Scientist: What is the leucine on the loop at the centre of this site?

Colleague: It is one of two adjacent leucines in our target, 30S ribosomal protein S24e from a Candidatus Woesearchaeota archaeon. Nothing here is measured: structures and outcomes alike come from a predictive model.

Scientist: The target sequence is MELIVKNEKENGLLGRKEVTGTLAFSERTPSNKEVTEALSKKFNVPTEQVTVKHIYGSFGGITGTFDAHIYSSKEQMKKVEPKKKEKKADANAPAAK

Our first baseline, an 87-residue minibinder, is SRIEYLINIIERMIRYIERLIRNRLRPERAKLMFEILDKGRRDLREIRRAARNASGFSRYEIIRMLRTLLDDLFDFLDVVKAHIANQ

Modelled complex:
Amino acid sequence: MELIVKNEKENGLLGRKEVTGTLAFSERTPSNKEVTEALSKKFNVPTEQVTVKHIYGSFGGITGTFDAHIYSSKEQMKKVEPKKKEKKADANAPAAK
Amino acid sequence: SRIEYLINIIERMIRYIERLIRNRLRPERAKLMFEILDKGRRDLREIRRAARNASGFSRYEIIRMLRTLLDDLFDFLDVVKAHIANQ
Repeated sequence: MELIVKNEKENGLLGRKEVTGTLAFSERTPSNKEVTEALSKKFNVPTEQVTVKHIYGSFGGITGTFDAHIYSSKEQMKKVEPKKKEKKADANAPAAK
Repeated sequence: SRIEYLINIIERMIRYIERLIRNRLRPERAKLMFEILDKGRRDLREIRRAARNASGFSRYEIIRMLRTLLDDLFDFLDVVKAHIANQ
């Protein structure tokens, strides 16, 4: 997989870099994890500071696009990104028993 | 002036976002969002100080700083709306 950054925009208030670009691949559209790792390497930041928002590819194609956010720290990403999973299967409940 | 106009818009945006956070978010989420909003207030204060002082910043540079902050605040508004939607 080859990742090319086409656009970068800094958001100093949110403490993140907003990036878009293209993907070239030989077999299948890269996974979220694969794009995250590629961005982590390219921007020299931990994977915990990268949030891939979208990956768009074509069926049977060898190219795609992505957009992602690269945060200045893990703490900043945790603060900015919305938390979901209002219904957890596992209760961290004290019932633990 | 253009500077005063932009400052006024930014202040109105900050107040609007503050009301959304206060009225629509649970306390744990609101605390995090207020930290970001407070940074926006500090950024505005710094730009206003630069505009008043013999800081070496041109009028054009001050306007650009204000427009960047306003654009960042629009993105922050979207973040706040996303947090509201996910609770």

Binder Asp72 rests against target Asn11 and Leu13, and binder Phe76 against Leu13 and Leu14. Does p.Asp72Lys + p.Phe76Trp bind less well than the baseline?

Colleague: Yes, far less well in the prediction, with no reliable placement. Lysine reverses a charge and tryptophan adds bulk, so either could disrupt the fit.

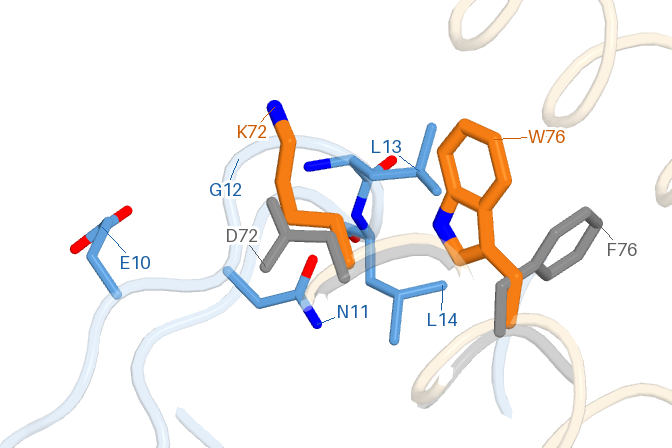
p.Asp72Lys + p.Phe76Trp overlaid on the baseline pose near target Asn11, Leu13 and Leu14, with old side chains gray, new ones orange and target residues blue. Dashes in these pictures mark polar contacts in a single prediction; a bond that most other predictions lack is treated as absent in the text.

Scientist: Is p.Arg26Lys + p.Leu32Met a gain or a loss? Arg26, in a binder loop, has no lasting contact; Leu32, on helix 2, meets target Lys79.

Colleague: Seemingly a wash for predicted binding, so the baseline stays. Methionine keeps that contact, and binder Ile36 also reaches target Leu14.

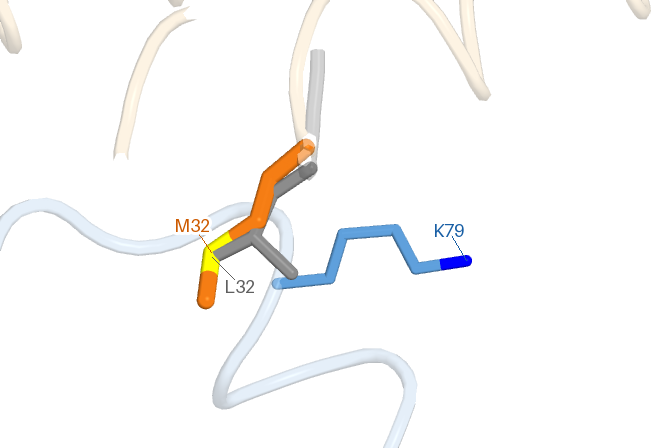
p.Leu32Met beside target Lys79.

Scientist: Should I prioritize p.Gly40Ile + p.Asp72Asn? Gly40 only grazes target Leu13, which Asp72 lies against.

Colleague: No, predicted binding falls sharply, and the pose becomes uncertain. Isoleucine may crowd a space that suits glycine, though asparagine also removes a charge.

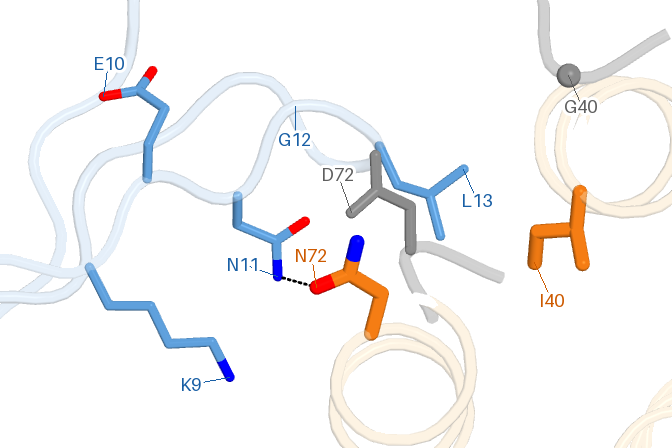
p.Gly40Ile + p.Asp72Asn near target Lys9 through Leu13.

Scientist: Binder Glu35 forms a salt bridge with target Lys79. Does p.Glu35Ala + p.Asp72Tyr, which also alters the contact with target Asn11 and Leu13, weaken binding?

Colleague: Yes, the model expects weaker binding. Tyrosine covers target Glu10 through Leu13 and hydrogen-bonds to Glu10's backbone, but alanine loses the bridge. The extra contacts apparently cannot repay the two lost carboxylates.

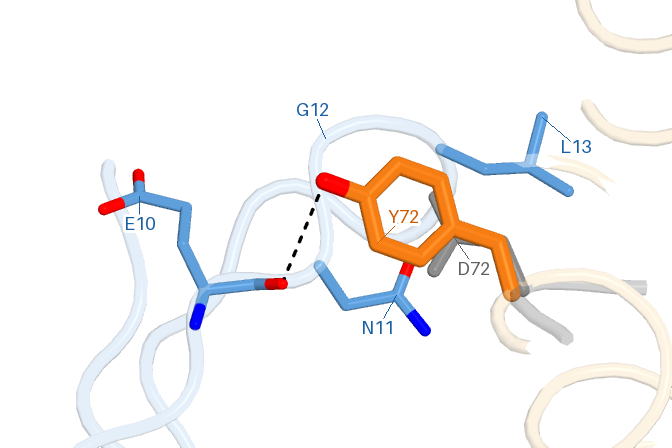
p.Asp72Tyr beside target Glu10 through Leu13.

Scientist: Gain or loss for p.Met33Tyr + p.Gln87Gly? Met33 leans on target Lys79; Gln87, the binder's last residue, has no regular partner.

Colleague: Seemingly a large predicted loss, without a dependable pose. I suspect a rigid ring fits poorly where flexible methionine sits, but the replacements aren't separated.

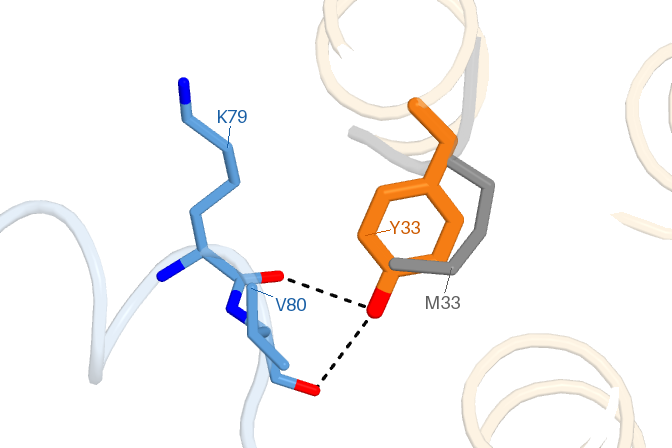
p.Met33Tyr near target Lys79 and Val80.

Scientist: Is p.Arg29Trp + p.Asn86Asp worth prioritizing? Arg29 has no stable contact, and Asn86 sits against target Pro82.

Colleague: No, computed binding falls. Tryptophan reaches target Lys83, while aspartate nearly loses Pro82. Perhaps a charged group suits the nonpolar proline ring poorly.

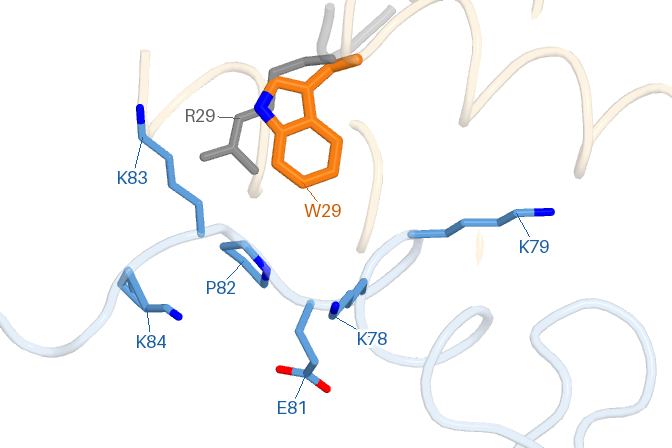
p.Arg29Trp near target Lys78, Lys79 and Glu81 through Lys84.

Scientist: Does p.Asp43Glu + p.Asp72Thr bind less well? Asp43 makes no consistent contact, whereas Asp72 meets target Asn11 and Leu13.

Colleague: Yes, much less well by prediction, with no trustworthy pose. Threonine is uncharged and branches near the backbone, which may suit this helix position badly; the longer glutamate could also contribute.

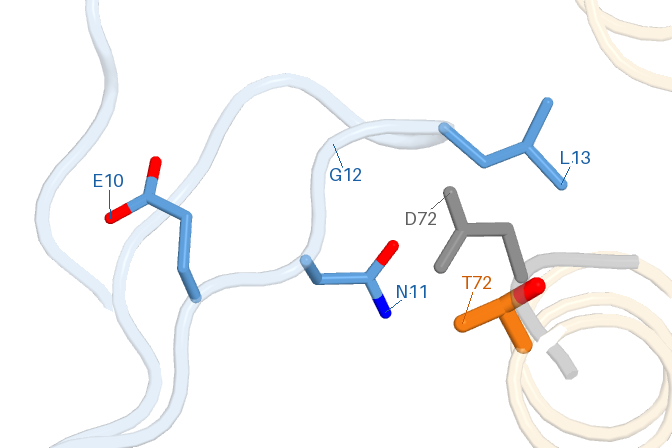
p.Asp72Thr near target Glu10 through Leu13.

Scientist: How do you judge p.Glu35Asn + p.Ile36Val? Glu35 pairs with target Lys79, and Ile36 spans target Leu13 and Lys79.

Colleague: Apparently a heavy loss: the model cannot settle on a pose. Removing a charge and shortening a hydrophobic side chain may loosen helix 2's hold on both parts of the site.

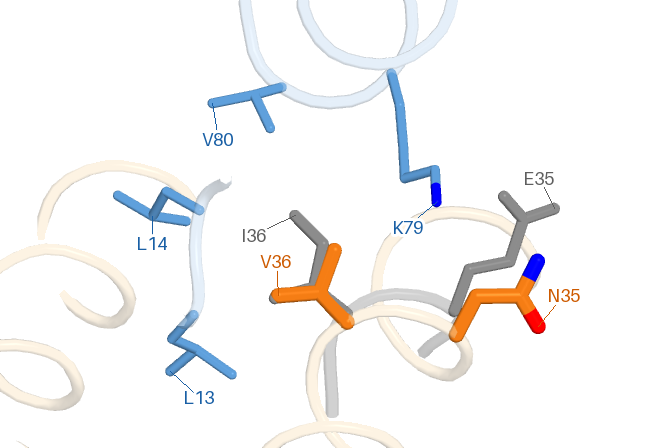
p.Glu35Asn + p.Ile36Val near target Leu13, Leu14, Lys79 and Val80.

Scientist: Should I prioritize p.Leu73Val + p.Asp75Ser? On helix 3, Leu73 contacts target Leu13, while Asp75 hydrogen-bonds to target Asn11 and lies near Glu18.

Colleague: Yes, predicted binding rises, and this mutant becomes the baseline. Both new residues only brush the target, and binder Ile36 gains target Leu14. Relief of repulsion from Glu18 plausibly outweighs the lost hydrogen bond, although valine may contribute.

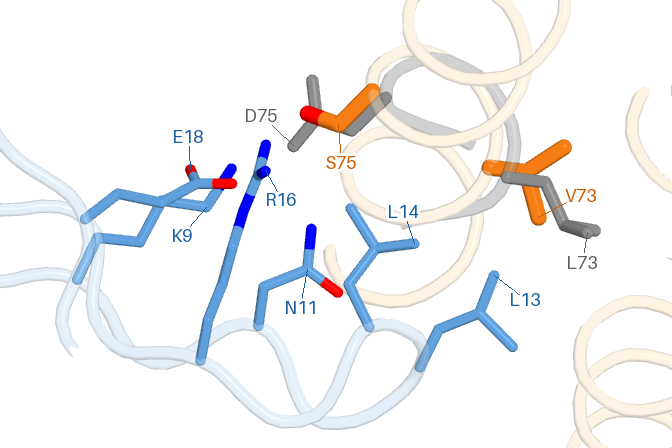
p.Leu73Val + p.Asp75Ser near target Asn11, Leu13, Leu14, Arg16 and Glu18.

Scientist: Ile36 now touches target Leu13, Leu14 and Lys79, and Asp72 still meets Asn11 and Leu13. Does p.Ile36Gln + p.Asp72Asn bind less well?

Colleague: Yes, predicted binding drops. Asparagine preserves its contacts. Glutamine keeps Lys79 and hydrogen-bonds to target Gln76 and the Leu13 backbone, but gives up packing against both leucines, probably a poor trade.

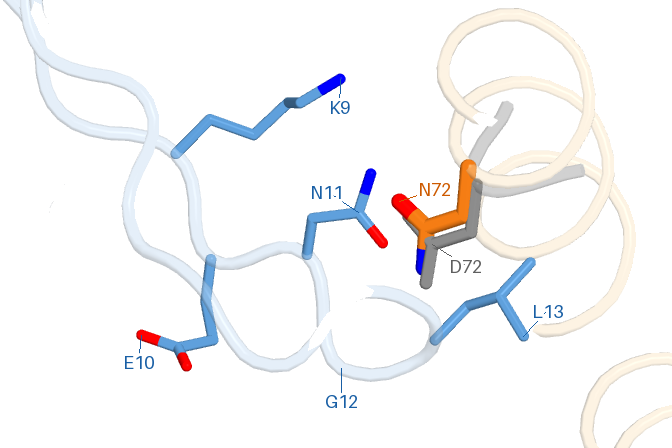
p.Asp72Asn near target Lys9 through Leu13.

Scientist: Is p.Ser75His + p.Lys81Met a gain or a loss? Ser75 skims target Asn11, Leu14, Arg16 and Glu18; binder Lys81 has no steady partner.

Colleague: Seemingly a gain in modelled binding, so both carry into the baseline. Histidine lies against Glu18 and hydrogen-bonds to it, although binder Asp71 now sits near that same negative charge. Methionine makes no lasting contact, so histidine is the likelier cause.

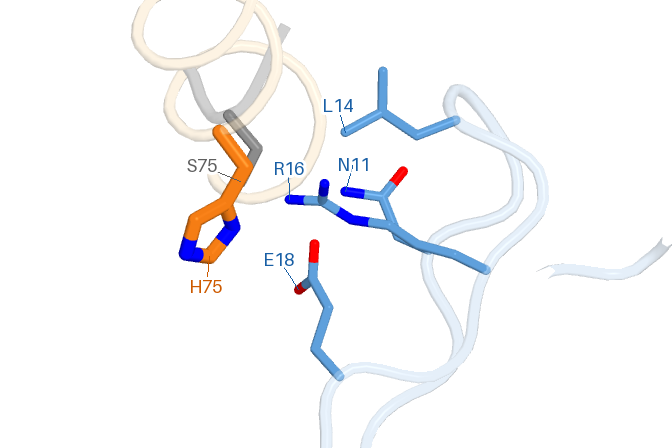
p.Ser75His near target Asn11, Leu14, Arg16 and Glu18.

Scientist: Does p.Lys39Arg + p.Asp72Tyr deserve priority? Lys39 lies on target Leu13, and Asp72 now adds a salt bridge with target Lys9 to its contacts.

Colleague: No, expected binding falls steeply. Arginine keeps Leu13 but approaches the positive target Lys79. Tyrosine covers target Asn11 through Leu13 without the bridge, and binder His75 loses its hydrogen bond. Repulsion and crowding may combine.

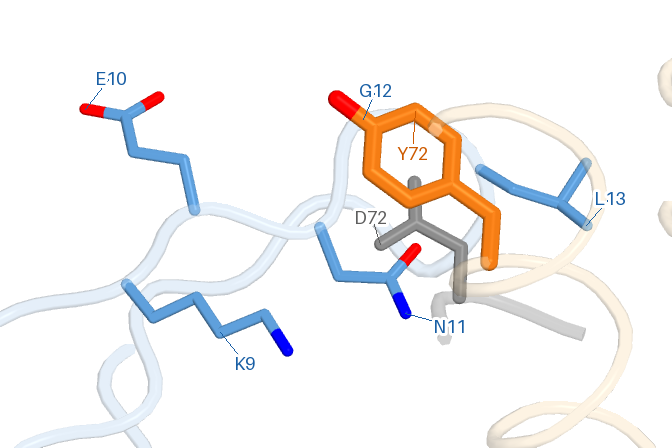
p.Asp72Tyr near target Lys9 through Leu13.

Scientist: Arg29 lightly touches target Lys83, and Leu32 rests on target Lys79. Does p.Arg29His + p.Leu32Ala bind less well?

Colleague: No, about as well in the model, and the baseline stands. Histidine has no regular contact, but even alanine reaches Lys79, suggesting that position 32 needs little bulk.

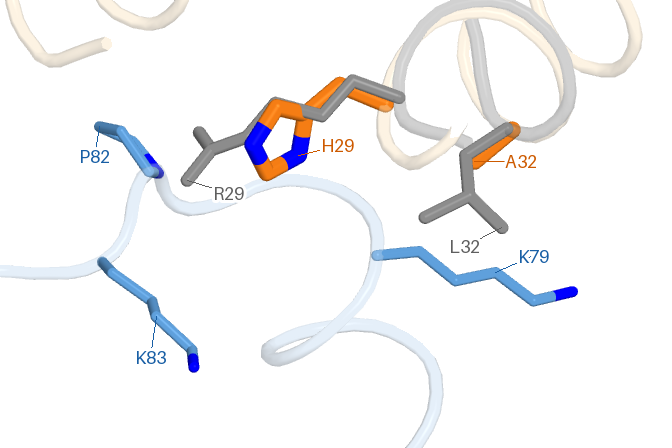
p.Arg29His + p.Leu32Ala near target Lys79, Pro82 and Lys83.

Scientist: Gain or loss for p.Asp71Ser + p.His83Asn? Asp71 forms a salt bridge with target Lys9 near Glu18; His83 hydrogen-bonds to target Val80's backbone and touches Pro82.

Colleague: Seemingly neither, by prediction, so we keep the baseline. Asparagine reproduces both histidine contacts, and binder Arg29 gains hydrogen bonds to the backbone of target Lys78 and Glu81. Serine sheds an attraction and a repulsion, which may cancel.

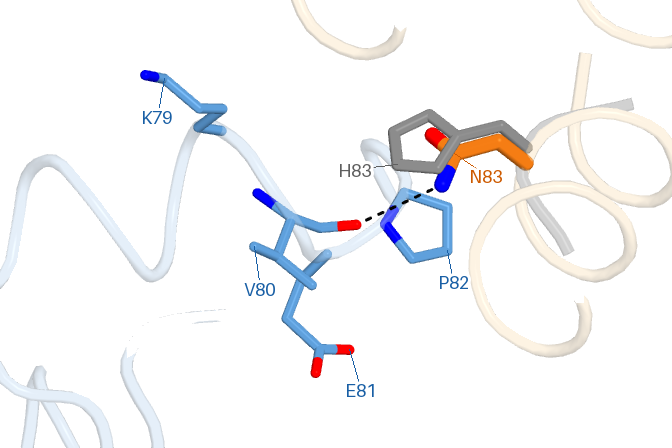
p.His83Asn near target Lys79 through Pro82.

Scientist: Should I prioritize p.Asp72Asn + p.Ala85Glu? Asp72 contacts target Lys9, Asn11 and Leu13, while Ala85 grazes target Lys85.

Colleague: No particular reason; predicted binding holds level, and the baseline remains. Glutamate merely brushes target Lys84. Asparagine loses the bridge but keeps Asn11 and Leu13, so shape may matter more than charge. That casts suspicion on its earlier partners, p.Gly40Ile and p.Ile36Gln, though the baselines differ.

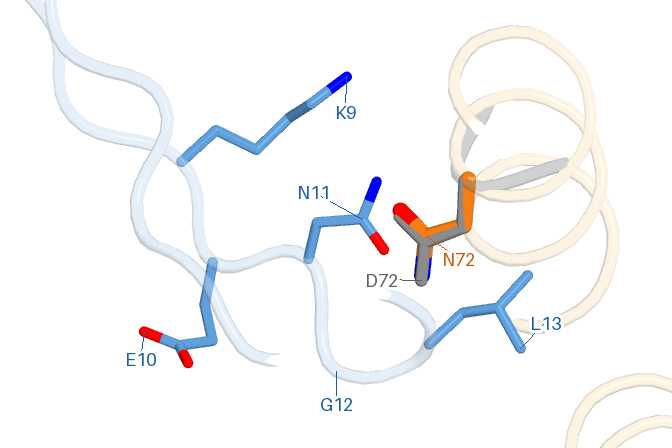
p.Asp72Asn beside target Lys9 through Leu13.

Scientist: Does p.Asp72Gln + p.His83Arg weaken binding? Asp72 has those same three partners, and His83 holds target Val80 and Pro82.

Colleague: Yes, greatly in the prediction, and no convincing pose emerges. Both side chains are longer and may overshoot their partners, and arginine brings positive charge toward a lysine-rich stretch.

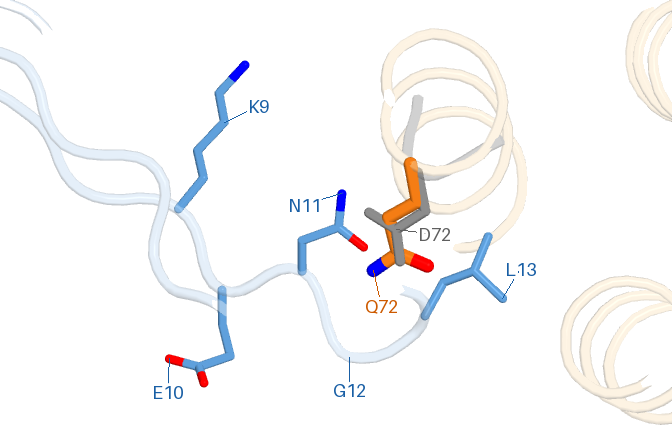
p.Asp72Gln near target Lys9 through Leu13.

Scientist: Which design comes out best?

Colleague: The one carrying p.Leu73Val + p.Asp75His + p.Lys81Met, predicted to bind far better than the start, with a confidently modelled interface. Its sequence is SRIEYLINIIERMIRYIERLIRNRLRPERAKLMFEILDKGRRDLREIRRAARNASGFSRYEIIRMLRTLLDDVFHFLDVVMAHIANQ

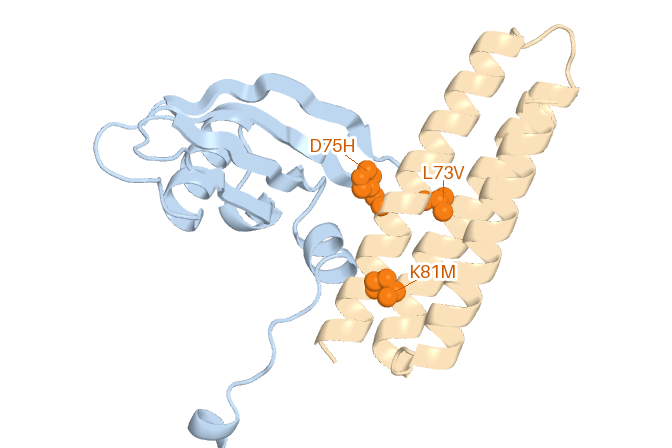
The whole final complex, with the target pale blue, the binder pale orange and side chains that differ from the start as orange spheres.

Scientist: What does this target want from a binder?

Colleague: The predictions favor hydrophobic cover for its Leu13, Leu14 and Val80, supplied by binder Ile36, Phe76 and Val79, with Lys39 also against Leu13. Around that, they favor binder Glu35 opposite target Lys79, and a hydrogen-bond donor such as His75 opposite target Glu18. Binder position 72 suits aspartate or asparagine, and position 83 histidine or asparagine, to bond with the target's Val80 backbone. Binder Asn86 rests on target Pro82, while position 32 looks tolerant.

They disfavor an acid at binder position 75, longer or branched residues at 72, added bulk at 40, and a smaller or polar residue at 36. Since every replacement comes paired with another, these single-position preferences remain inferences.